# Side-chain swaps in a minibinder for a fungal thioesterase-like protein

The target is a fluoroacetyl-CoA-specific thioesterase-like domain-containing protein from leotiomyceta.

Target sequence: MSKPDPQLNSTITATFTVRPNDLASAISPDPNDRFPAVFSTSRLVALMEIASARLLEPCLSPGQLSVGVRIDVTHSAPTPEGTEVTAEAKFVGREGKLFVFEVIARDPAGEIGRARHERAIINVERLENAARKRILEGERVPRQGEL

Starting binder: DEEEEEEVQRKSLLTMLHLMSQLANGKSSKEVKKIARELFGKLDKKFSSFFKLRLRFKKVKYPEDNKEYLQIEVTVYDKNGDKLMSMSFSQLEK

All structures and changes in binding described here were predicted, not measured.

## The first helix and third strand

Round 1 swapped Q to F at position 22 and S to N at position 88, for a large predicted loss. Q22, on the binder's first helix, had touched target P4 and hydrogen-bonded to the D5 backbone. S88, on its third strand, had bonded to target T11 through both backbone and side chain. The variant could not be placed reliably, and either swap could have been responsible.

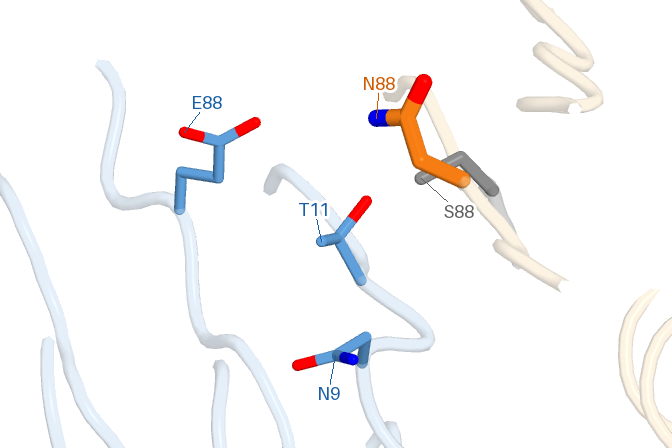
S to N at position 88, overlaid on the earlier pose near target N9, T11 and E88, with the old side chain gray, the new orange and target residues blue. In every panel, a dashed line is a polar contact in that particular model; the text goes by what most predictions agree on, which may be fewer bonds.

Round 2, R to S at position 10, was predicted to impair binding. The helix residue R10 had formed a salt bridge with target E57, despite lying near the like-charged R54. Serine is short and neutral, so losing that bridge probably explained the result, though its pose was uncertain.

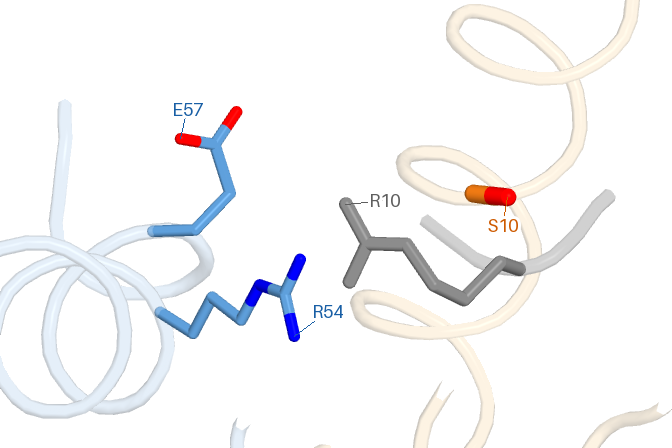
R to S at position 10, with target R54 and E57.

Round 3 paired H to K at position 18 with Q to S at position 91 and was strongly disfavored by the calculation. Binder H18 had rested against target P58, while Q91 only grazed target Q7. No dependable pose emerged, but a flexible, charged lysine may have been a poor partner for the proline ring.

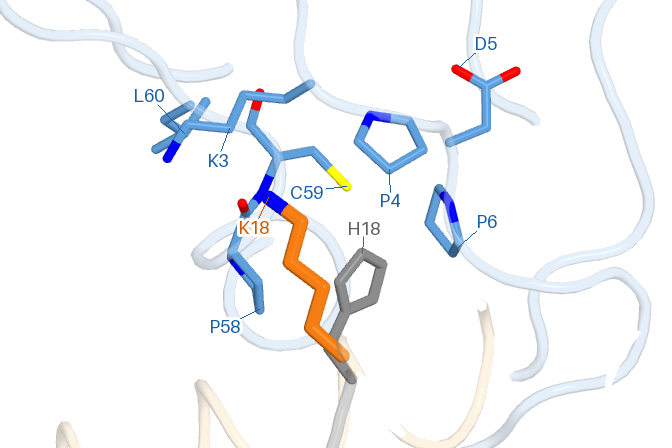
H to K at position 18, overlaid on the earlier pose near target P4, D5, P58 and C59.

In round 4, R to N at position 10 and M to Q at position 85 were predicted to destabilize the complex. The swaps removed the charge that paired with target E57 and put a polar amide where methionine had met the nonpolar target I12. Either could have hurt, and the binding mode was unresolved.

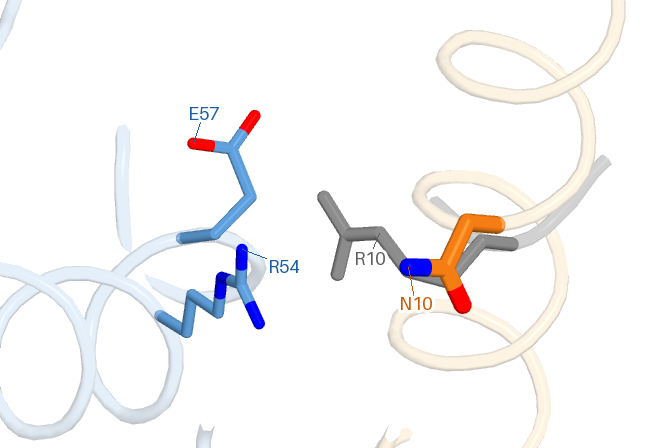
R to N at position 10, with target R54 and E57.

Round 5 tried S to N at position 21 and K to I at position 83, leaving predicted binding about the same. The pose shifted: S21 had brushed target Q7, whereas N21 brushed P58, and loop residue 83 went from no lasting contact to a faint one with target E84. The parent sequence was kept.

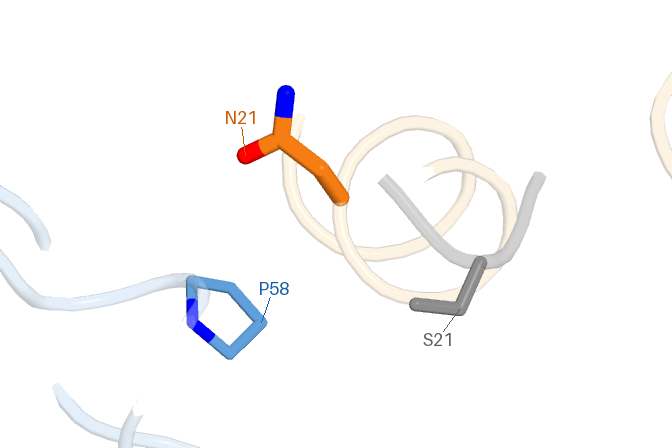
S to N at position 21 near target P58, with the old binder overlaid on the new pose.

Round 6, S to E at position 88, was far inferior by the score. With no trustworthy pose, the cause had to be inferred. Serine's small hydroxyl apparently suited target T11 where the two backbones paired, and glutamate brought bulk and charge instead.

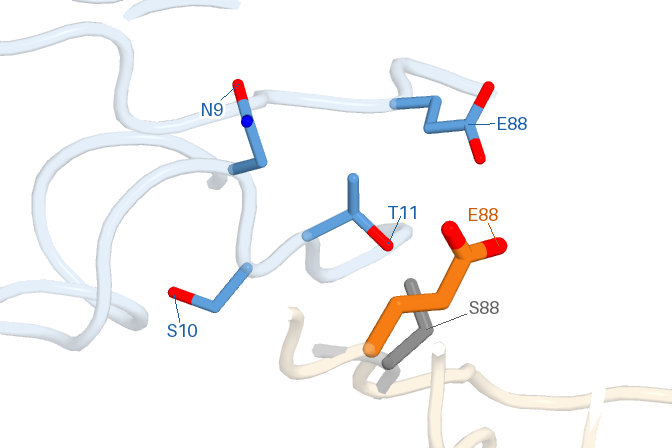
S to E at binder position 88, with target N9, S10, T11 and E88.

Round 7 swapped L to G at position 84 and gave a predicted loss, with an uncertain pose. L84 had hardly reached target T15, so contacts explained little. Glycine's flexibility may have loosened the binder's strand.

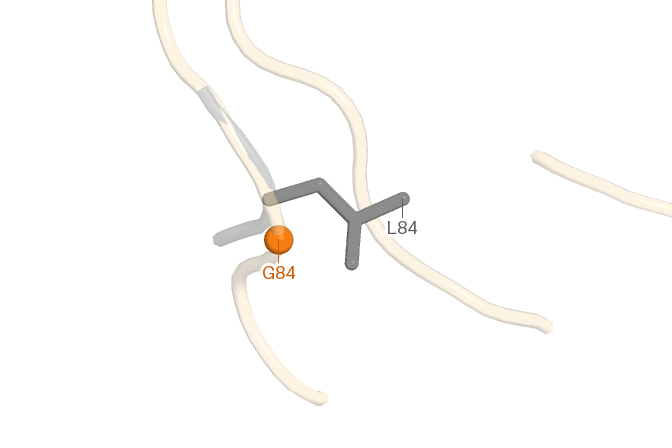
L to G at position 84, with no target residue close enough to show.

Round 8 combined R to Y at position 10, S to V at position 88 and Q to K at position 91, and was predicted to impair binding severely. The variant lacked both the charge for target E57 and the hydroxyl for T11, and replaced a marginal neighbor of Q7. It found no convincing pose, and the effects could not be separated.

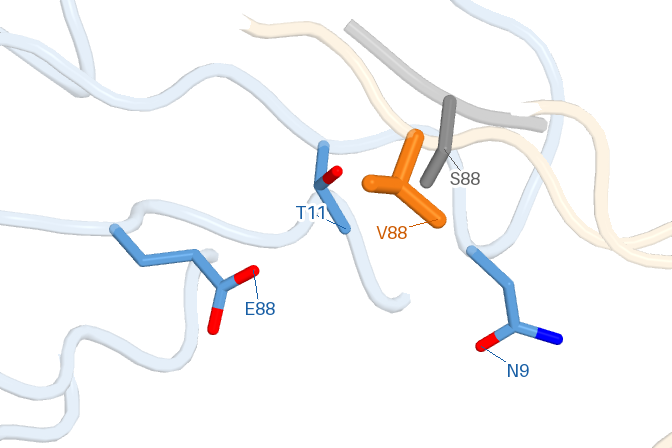
S to V at position 88, overlaid on the earlier pose near target N9, T11 and E88.

## The second helix, third strand and nearby loop

Round 9, D to S at position 44, produced a large predicted gain and became the parent sequence. Neither residue at this site on the binder's second helix kept any contact with the target, so the contacts did not explain the result.

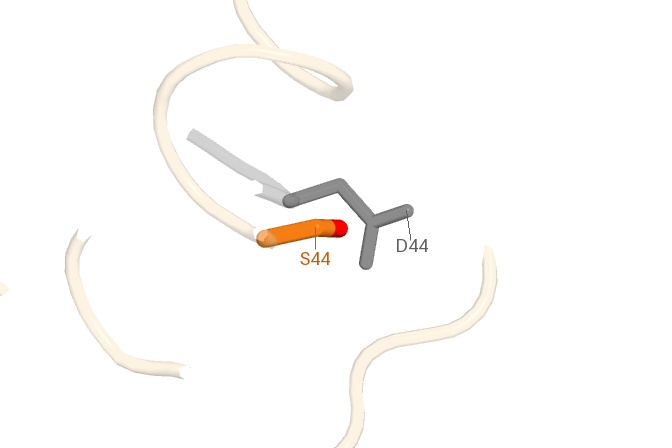
D to S at position 44, with no target residue close enough to show.

Round 10 swapped M to Y at position 87 and S to P at position 90. The pair was strongly favored by the calculation and was carried forward. M87 had touched target I12, while Y87 reached both I12 and L55, suggesting that its ring covered more nonpolar surface. P90 settled against target N9, where serine had only skimmed Q7, L8 and N9, and binder Q91 gained a hydrogen bond to Q7. Neither swap was tested alone.

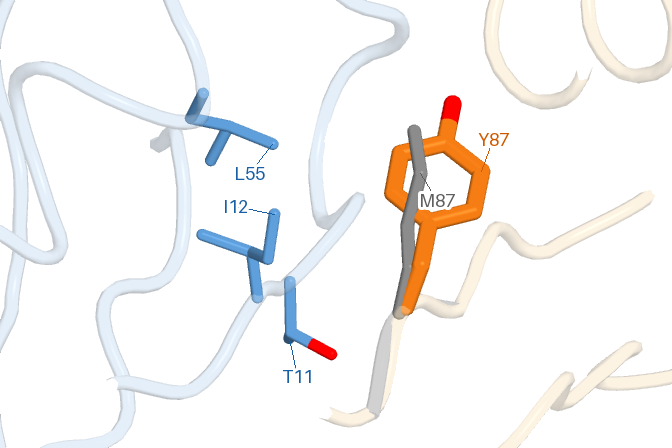
M to Y at position 87, with target T11, I12 and L55.

In round 11, Y to R at position 62 and P to E at position 90 made little predicted difference, so the parent sequence stood. In the binder's loop, R62 lay against target N9 as tyrosine had, while E90 touched N9 more lightly than proline. This edge seemed tolerant of charge.

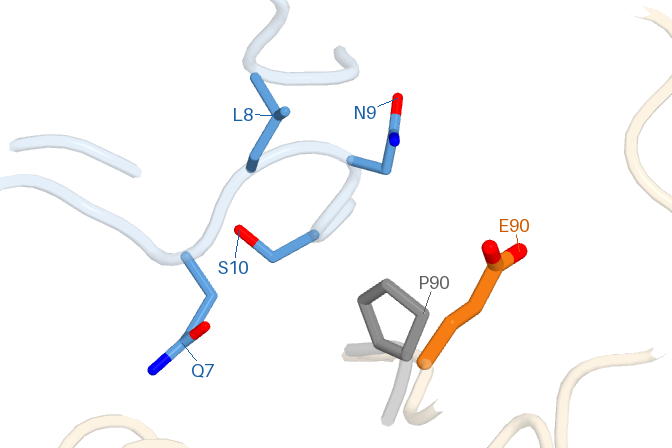
P to E at position 90, with target Q7, L8, N9 and S10.

## Facing target E57, P58 and the I12 strand

Round 12 applied R to S at position 10 to the current parent sequence and was predicted to destabilize the complex. The salt bridge to target E57 vanished, serine made no lasting contact, and binder L14 lost touch with target P58. Arginine may therefore have helped seat the helix.

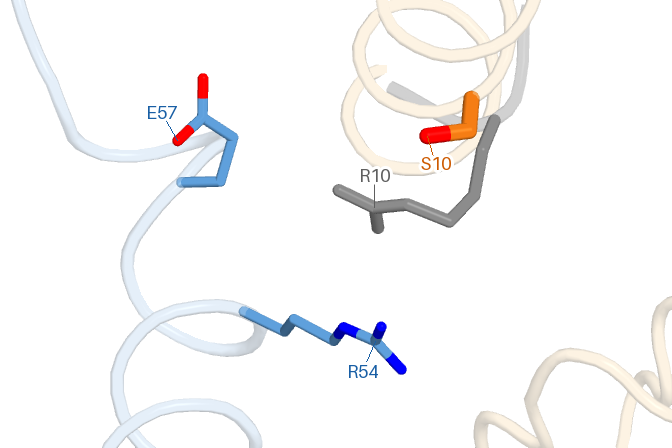
R to S at position 10, beside target R54 and E57.

Round 13, S to N at position 86, was roughly neutral by the score and was not adopted. The backbone hydrogen bonds to target T13 survived, and asparagine added some packing there. Main-chain pairing evidently mattered more than which small polar side chain was present.

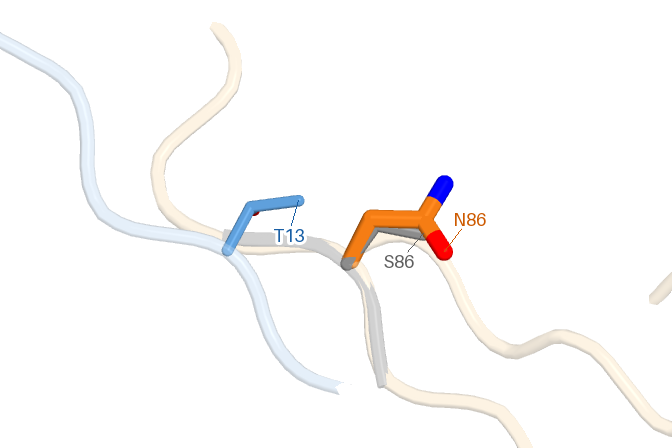
S to N at position 86, with target T13.

Round 14 swapped K to Y at position 11, M to R at position 85 and F to I at position 89, for a large predicted loss. The original residues had leaned on target E57, I12 and S10, respectively, and the variant had no reliable pose. Like round 4, it put a polar group beside I12, a plausible but unproven cause.

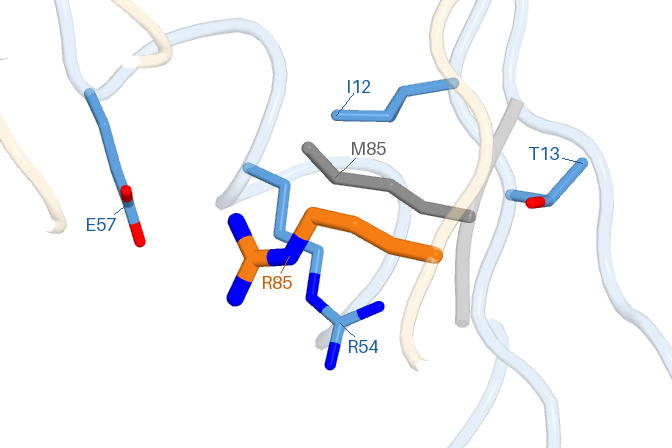
M to R at position 85, with target I12, T13, R54 and E57.

Round 15 brought H to E at position 18, Q to M at position 22 and F to L at position 89, and was far inferior by the score. E18 still met target P58, but M22 and L89 held target P4 and S10 only loosely. Although binder P90 gained contact with S10, L14 lost target P58, and S21 lost its packing and backbone hydrogen bond with target Q7. The damage appeared to be spread across the interface.

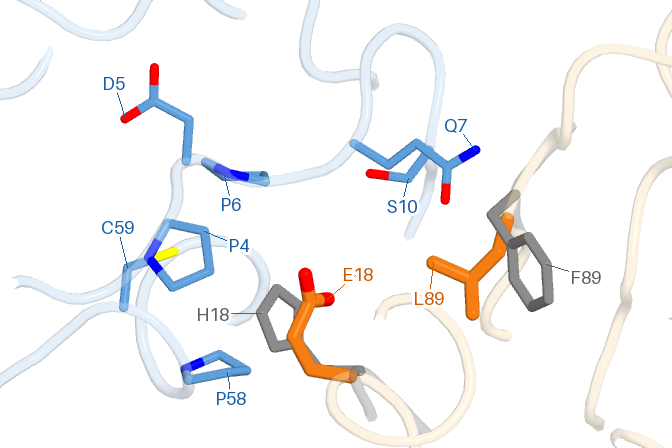
H to E at position 18 and F to L at position 89, with target P4, D5, Q7, S10 and P58.

Round 16 made three swaps: L to N at position 14, H to F at position 18 and E to K at position 73. They were predicted to improve binding and were kept. L14 had lain against target I12, R54, E57 and P58; N14 retained P58 and hydrogen-bonded to E57 and the R54 backbone. Where H18 had packed only on P58, F18 spanned P4, D5, P58 and C59, plausibly because an aromatic ring suits proline surfaces. Position 73, on the binder's second strand, stayed out of steady contact. No swap could be credited individually.

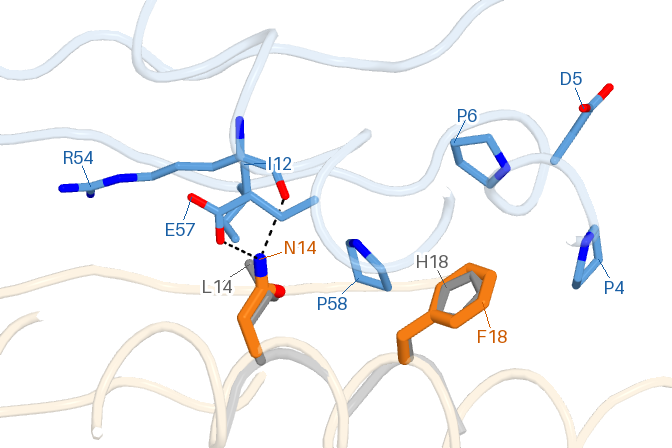
H to F at position 18 and L to N at position 14, with target P4, D5, I12, R54, E57 and P58.

## What the target wants

The best design carried the swaps from rounds 9, 10 and 16. It was far superior to the start by the score, and its interface was predicted with confidence.

Final binder: DEEEEEEVQRKSLNTMLFLMSQLANGKSSKEVKKIARELFGKLSKKFSSFFKLRLRFKKVKYPEDNKEYLQIKVTVYDKNGDKLMSYSFPQLEK

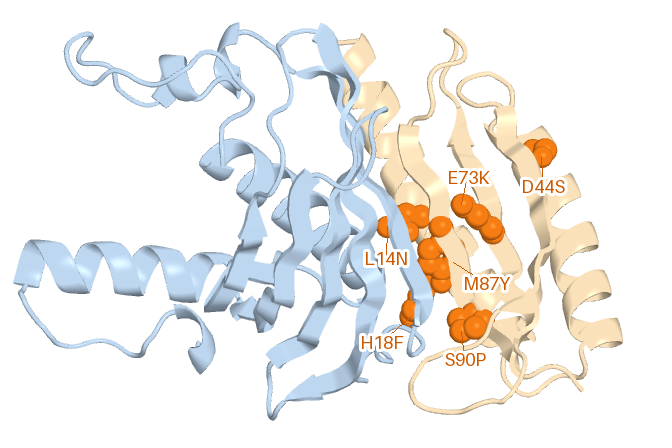
The final complex, with the target pale blue, the binder pale orange and side chains that differ from the start as orange spheres.

The predictions favored a binder strand paired with target T11 and T13, with serine at 88 and a small polar residue at 86. M85 and Y87 covered target I12, with Y87 extending to L55, while Y62, P90 and Q91 lined N9 and Q7. On the helix, they favored arginine at 10 for target E57 and, as part of one combination, a hydrogen-bonding amide at 14 and an aromatic ring at 18 against P4 and P58. Serine at 44 was also favored, for reasons unknown.

The calculations argued against removing the charge at 10, enlarging S88 or placing glycine at 84. More tentatively, since these swaps came only in combinations, they disfavored polar residues at 85, charges at 18, smaller side chains at 89 and nonpolar replacements for Q22.